User: The target is the Immunity protein 35 domain-containing protein from Flavobacteriales.

Target sequence: MHTKEQARAKMQRFVDYQNNLIVWNGRGEPDVVIYDHLTEDHPFGWVFYWQVKNIKEDFSNFLAGNGPIIIERDTLNVYKMMTAISTEENIELYKKDKNKLLQLEEDQDGFFDPVNT

Starting minibinder: MKLTEEQKEKLDKALQEFIKEAKEKGLSPEEFLKAIQEFISELEKIYGAKITIIPTKDGPRIYFQ

A model of the two together, with the target as the first chain:
Amino acid sequence: MHTKEQARAKMQRFVDYQNNLIVWNGRGEPDVVIYDHLTEDHPFGWVFYWQVKNIKEDFSNFLAGNGPIIIERDTLNVYKMMTAISTEENIELYKKDKNKLLQLEEDQDGFFDPVNT
Amino acid sequence: MKLTEEQKEKLDKALQEFIKEAKEKGLSPEEFLKAIQEFISELEKIYGAKITIIPTKDGPRIYFQ
């Protein structure tokens, strides 16, 4: 059993990793943040939303395909939602057959898909 | 899932046209994020591939998985 604060700390490390990928590829200053006002609390854990902090009016600095992140209450395991189906459908898929969602693992270098490295 | 170079170029062109239309319509950031998410969702269904867009110094860039 874990706290929201433990889950958010892991989500913050995920966001930090994503920001480092942007810098690594020469894409400019990282500015991806957790949208805390959208965080959902569920019996199974939390759904975190993430996006660029301030979207510019010329639409030069946005993320898309950045599915919400499920972090399990019991394990802190990380699942990435599919963008092709709704958040509600993703939650139902997680409950029914979470092996169909992309599970990420954390190591000292970041987050990775242990099945498809 | 791999896409051909032709498919990647077609998607990039579609993204640029989408951004151009959004600017012309004067969409707010919130309206844009909703619209682009729907745009990506439809493309992922059509191509059977995960599509991610990340900001770069040269503008938004499409990635495929």

Advisor: All structures and outcomes here are computed rather than measured, with each effect reflecting how a structure prediction model judges the interface.

User: Does E30D, in the binder's second helix, make it a better binder in the predictions?

Advisor: Yes, it does. E30 has no steady partner, whereas D30 hydrogen-bonds to the target's H37 and rests against it. The shorter side chain may hold its carboxylate at a more suitable distance. Nearby, binder L33 gains target Y35, while it and P29 lose target I55. This variant becomes the template, the best design so far, on which further mutations are made.

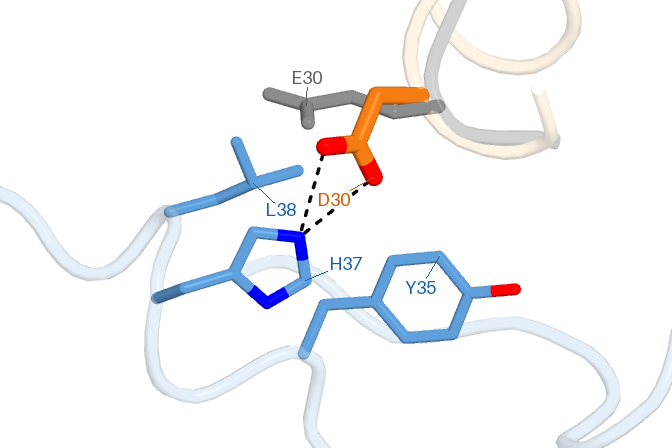
E30D beside target Y35, H37 and L38, with the old binder overlaid on the new pose; the old side chain is gray, the new one orange and the target blue. Dashes in these pictures mark polar contacts in a single prediction; only those that persist from model to model count as bonds in the text.

User: True or false: Q16R, I40V and S41M together would boost predicted affinity.

Advisor: True, predicted affinity goes up. In the second helix, S41 hydrogen-bonds to the backbone of target A84; M41 gives up that bond but lies across A84, I85 and S86. V40 only grazes target A64, which I40 packs against, and position 16 has no steady contact either way. Methionine's broader nonpolar reach is a plausible cause, though it is not tested alone. All three mutations are kept.

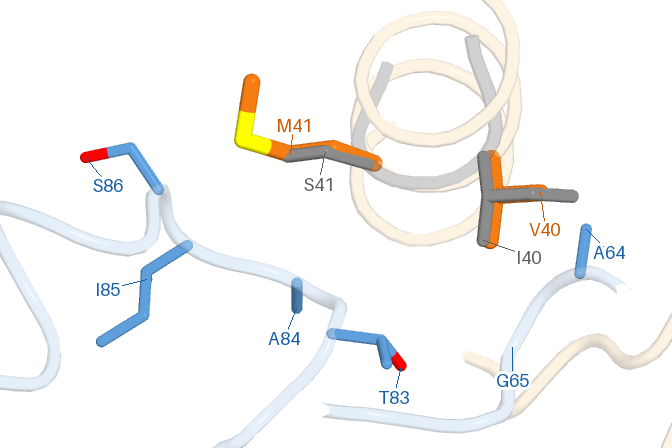
S41M and I40V with target A64, G65 and T83 through S86.

User: Is predicted binding lower or higher after I51D?

Advisor: Much lower, and the model cannot place the binder reliably. I51, in the first strand, merely brushes target A64 and G65, so lost contacts explain little. A charge at this hydrophobic position may disturb the binder's own packing or be costly to bury. The template stands.

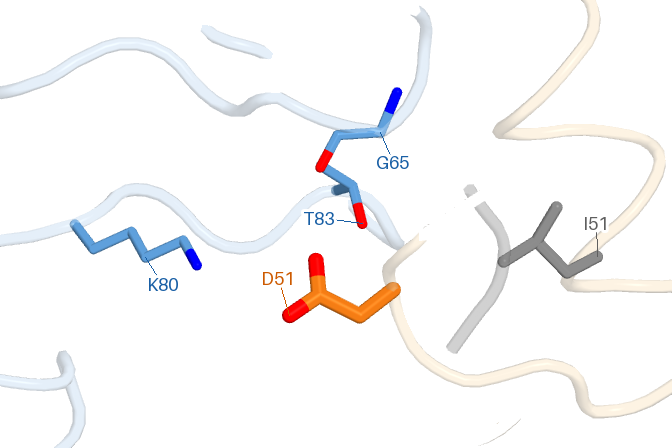
I51D overlaid on the template's pose, near target G65, K80 and T83.

User: Do F32L, L33M, Q37H and I54L make a better binder in the model?

Advisor: No, a far worse one, with no dependable pose. In the template's second helix, F32 packs against target F59 and F62, L33 against Y35, Q51 and I55, and Q37 hydrogen-bonds to T87. Strand residue I54 meets target R27 and L63. Losing F32's aromatic ring may matter, but the effects cannot be separated, and none of these mutations is kept.

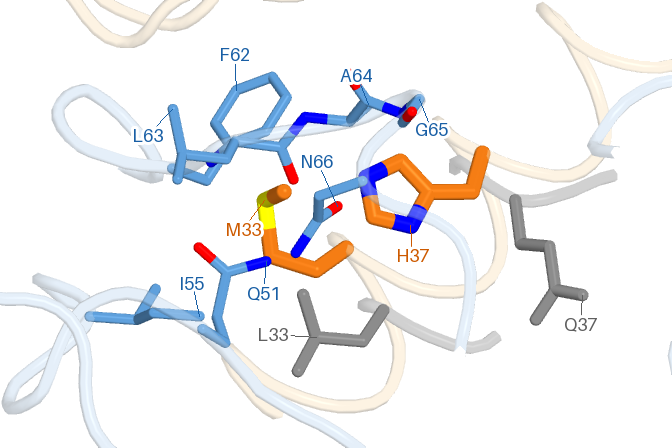
L33M and Q37H overlaid on the template's pose, with target Q51, I55 and F62 through N66.

User: True or false: P29I with T52I would raise the computed affinity.

Advisor: True, it rises. P29, early in the second helix, hardly reaches the target, while I29 packs against target I55. In the first strand, T52 only skims target A64 and G65, while I52 settles against L63. Each adds nonpolar contact, so either could be responsible. The pair enters the template.

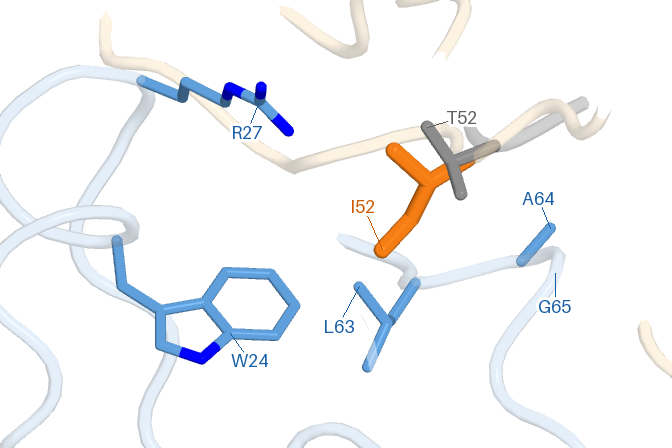
T52I with target W24, R27, L63, A64 and G65.

User: Is modelled binding lower or higher after L15I, I19T, I53V and P60K?

Advisor: Lower. In the first helix, I15 gains packing on target F62, but polar T19 shifts from F62 to F59. V53 preserves the strand's packing and its backbone hydrogen bond to target A64. K60, in the second strand, loses proline's contacts with target S60 and F62, and binder I36 and V40 come away from A64. Poorer nonpolar cover of this patch may be the cost. The template is unchanged.

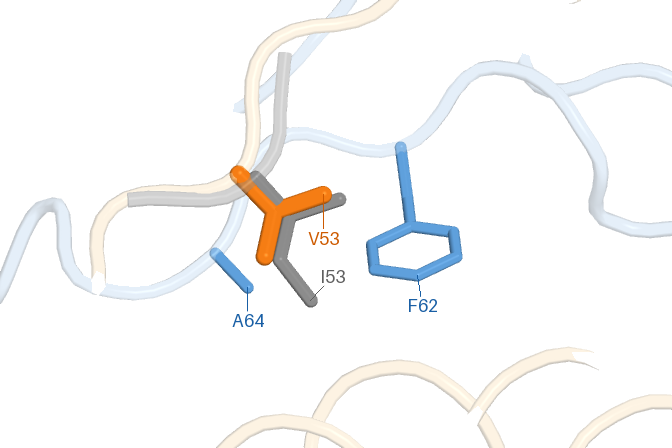
I53V with target F62 and A64.

User: Do I29A, I54F and P60Y improve predicted binding?

Advisor: No, they worsen it. Small A29 scarcely reaches target I55, which binder L33 also loses. F54 lies on target L63 where I54 lies on W24, and Y60 keeps target F62 but not S60. Uncovering I55 is one possible reason, though the larger rings may also fit poorly. The variant is dropped.

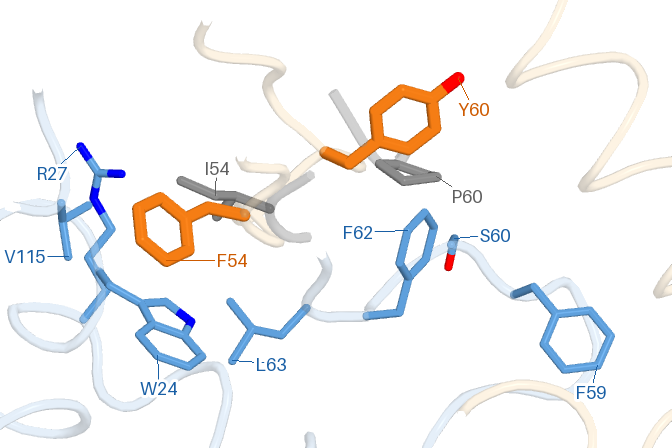
I54F and P60Y with target W24, R27, F59, S60, F62, L63 and V115.

User: True or false: reverting position 52 with I52T would boost predicted affinity.

Advisor: False; it stays about level. T52 gives up isoleucine's packing on target L63 and just brushes A64 and G65. That packing therefore seems dispensable, which points to P29I as the source of the pair's earlier gain. The template retains I52.

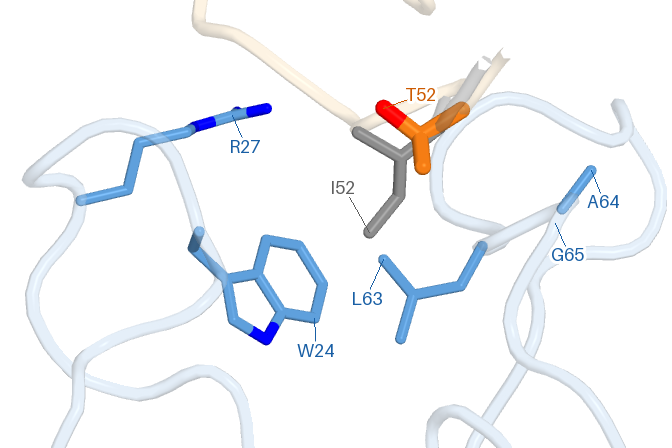
I52T with target W24, R27, L63, A64 and G65.

User: Is computed binding lower or higher after L15W, I29V, L33Q and Y63A?

Advisor: Far lower, with no trustworthy pose. In the template, I29 and L33 both cover target I55, and L33 also meets Q51; the replacements are respectively smaller and more polar. L15 only grazes target F62 and Y63 has no steady target contact, so their large size changes might act through the binder's fold. No single mutation can be blamed, and all are discarded.

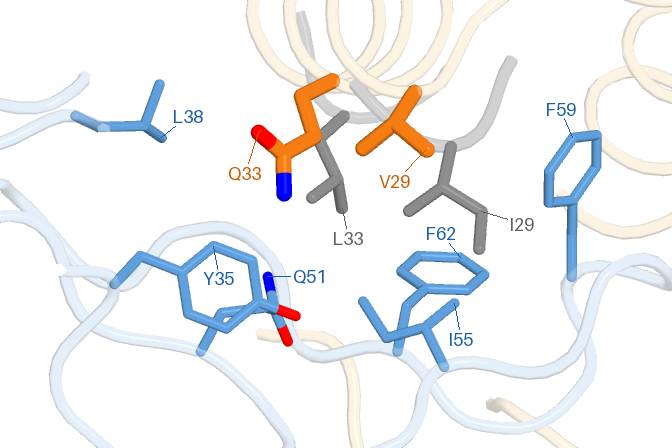
L33Q and I29V overlaid on the template's pose, with target Y35, L38, Q51, I55, F59 and F62.

User: Does D30I make a better binder, as predicted?

Advisor: No, a worse one. D30 is only in light contact with target H37 in this template, and I30 has no steady partner at all. Binder K23 also loses its hydrogen bond to the backbone of target D58. Since aspartate outperforms both glutamate and isoleucine, the site seems to suit a short polar group able to bond with histidine. D30 stays.

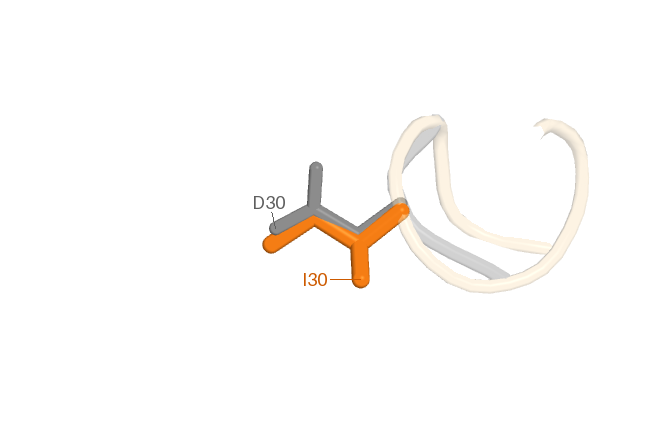
D30I, with the old binder overlaid on the new pose and no target residue near enough to draw.

User: True or false: F32Y with P55M would increase modelled affinity.

Advisor: False; it falls sharply, and the pose becomes uncertain. Binder F32 sits against target F59 and F62, where an added hydroxyl might be buried without a partner. Binder P55, in the first strand, fits against target N61, F62 and L63, and methionine replaces its compact ring with a long, flexible chain. Either could be at fault, and neither is kept.

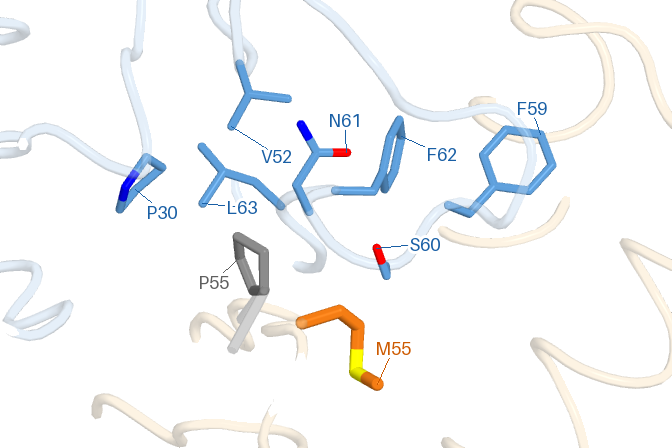
P55M with target P30, V52 and F59 through L63.

User: Is predicted binding lower or higher after A22E and F32M?

Advisor: Much lower, again without a reliable pose. A22, in the first helix, packs against target F59, and F32 against both F59 and F62. Putting a charge beside these rings while removing an aromatic partner probably spoils a close hydrophobic fit, though each mutation's share is unknown. The template holds.

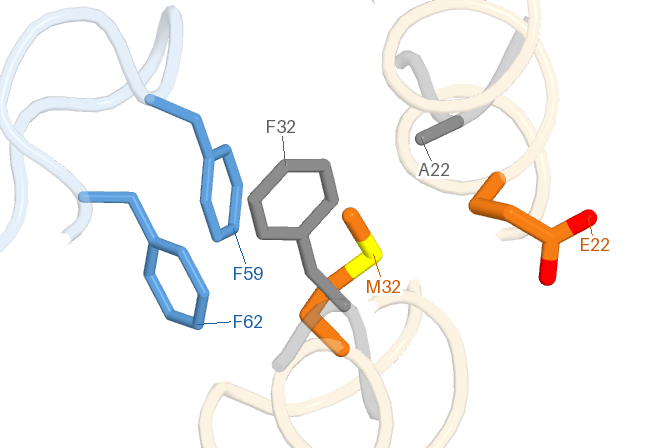
F32M and A22E with target F59 and F62.

User: Does Q37E make a better binder in the model?

Advisor: Yes, it does. In this template, second-helix Q37 packs on target A64 and hydrogen-bonds to N66 and the backbone of G65. E37 keeps the A64 and G65 interactions but loses N66, so the contacts do not explain the gain. A carboxylate may simply be a stronger acceptor for the backbone NH. E37 joins the template.

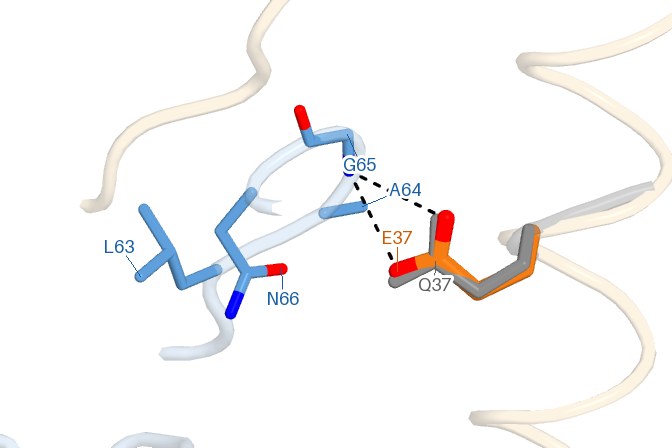
Q37E with target L63, A64, G65 and N66.

User: True or false: I19V, K23V, I52V and K57E would boost computed affinity.

Advisor: True, it goes up. In the first helix, V19 touches target F59 as well as F62, and V23 keeps lysine's packing on D58 and F59. V52 releases target L63, which binder I54 picks up. In the binder's loop, K57 has no steady partner, whereas E57 lies against target R27, where a negative charge should be welcome. Binder D30 also regains its bond to target H37. The credit cannot be divided, and all four carry forward.

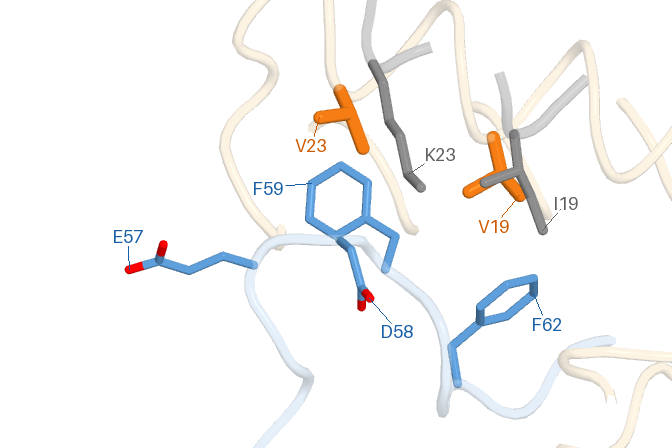
I19V and K23V with target E57, D58, F59 and F62.

User: Is modelled binding lower or higher after I51V?

Advisor: Neither; essentially the same. I51 skims target G65, and V51 skims A64 and G65. Set beside the result for aspartate, this suggests the position needs hydrophobic character more than any particular target contact. The template keeps I51.

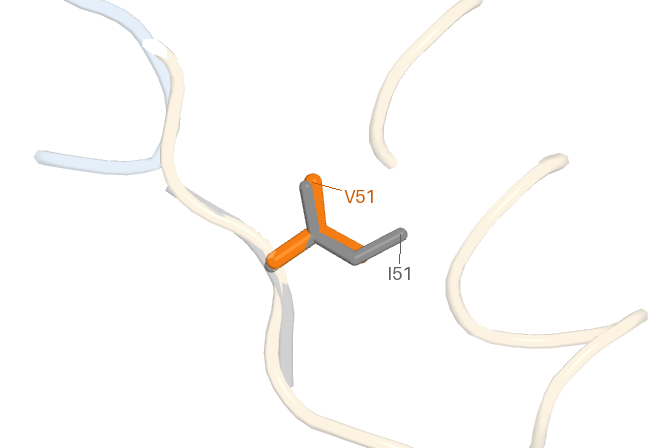
I51V, with no target residue near enough to draw.

User: Does V23P improve predicted binding?

Advisor: No, it weakens it. P23 still packs on target D58 and F59, but binder I36 and E37 lose target A64, and E37 loses its bond to the G65 backbone. Proline lacks the NH that helical hydrogen bonding needs, so it may distort the first helix and shift its neighbor. V23 remains.

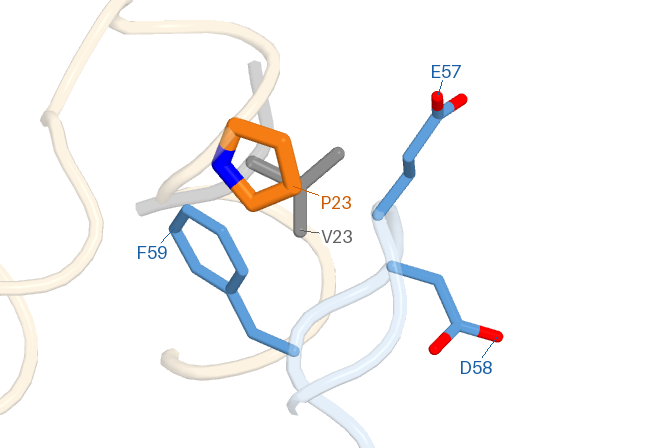
V23P with target E57, D58 and F59.

User: True or false: L33I, I51G and P55R would raise predicted affinity.

Advisor: False; it drops steeply, and the binder shifts position. I33 adds target Y35 and L38 to leucine's contacts, while G51 has no steady contact. R55 abandons proline's packing on target N61 and L63, forming a salt bridge with D31 but approaching the like-charged R27. Binder E37 and K50 both lose their bonds to the target's G65 backbone. The new contacts apparently cannot make up for the disrupted ones, and the variant is set aside.

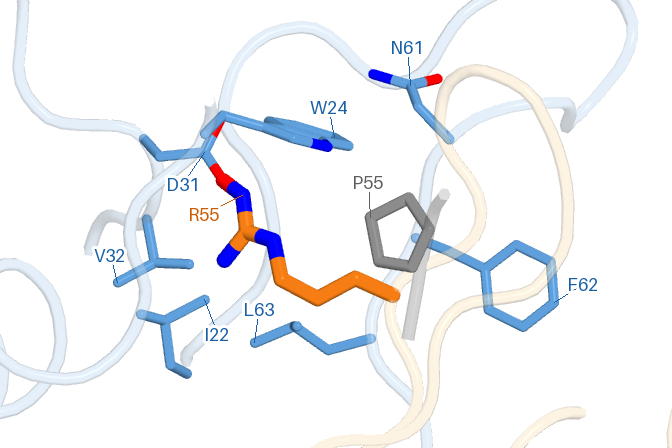
P55R with target I22, W24, D31, V32, N61, F62 and L63.

User: Is computed binding lower or higher after D30S, L33V, I51M and P55I?

Advisor: Far lower, with no dependable pose. The mutations replace D30, which bonds to target H37, shorten L33 beside target Q51 and I55, and remove the proline against target N61 and L63. I51, which only brushes target G65, also loses its branched shape. Any of these might contribute, and the template stands.

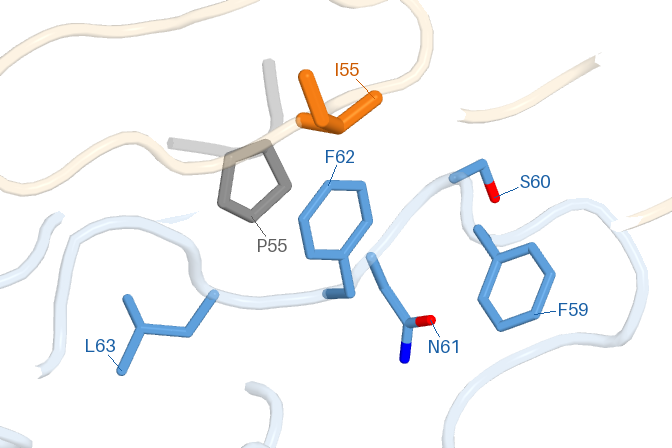
P55I with target F59 through L63.

User: Which design is best overall, and what does this target want from a binder?

Advisor: The best is the template carrying Q16R, I19V, K23V, P29I, E30D, Q37E, I40V, S41M, T52V and K57E. It is predicted to bind far better than the start, with a confidently modelled interface.

Final sequence: MKLTEEQKEKLDKALREFVKEAVEKGLSIDEFLKAIEEFVMELEKIYGAKIVIIPTEDGPRIYFQ

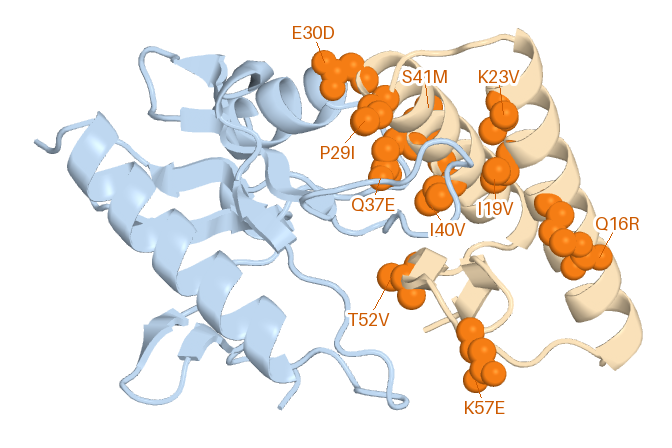
The final complex, with the target pale blue, the binder pale orange and side chains that differ from the start as orange spheres.

The predictions favor close nonpolar packing around target F59 and F62, supplied by binder V19, A22, V23, F32, I36, I53 and P60. Binder I53 also pairs its backbone with target A64, while I54 and P55 cover L63. On the flanks, they favor aliphatic side chains at 29 and 33 against target I55, and probably methionine at 41 over A84 and I85.

The clearest polar preferences are aspartate at 30, facing target H37, and glutamate at 37, facing the G65 backbone. Binder E44 and K50 add hydrogen bonds to target T83, and E57 meets R27. Position 52 is tolerant, and 51 accepts isoleucine or valine.

The predictions disfavor aspartate at 51, proline at 23 and isoleucine at 30. Every variant altering F32, L33 or P55 fares far worse, and both altering P60 fare worse. Those residues only ever change alongside others, so their individual importance is inferred, but they are the safest to leave in place.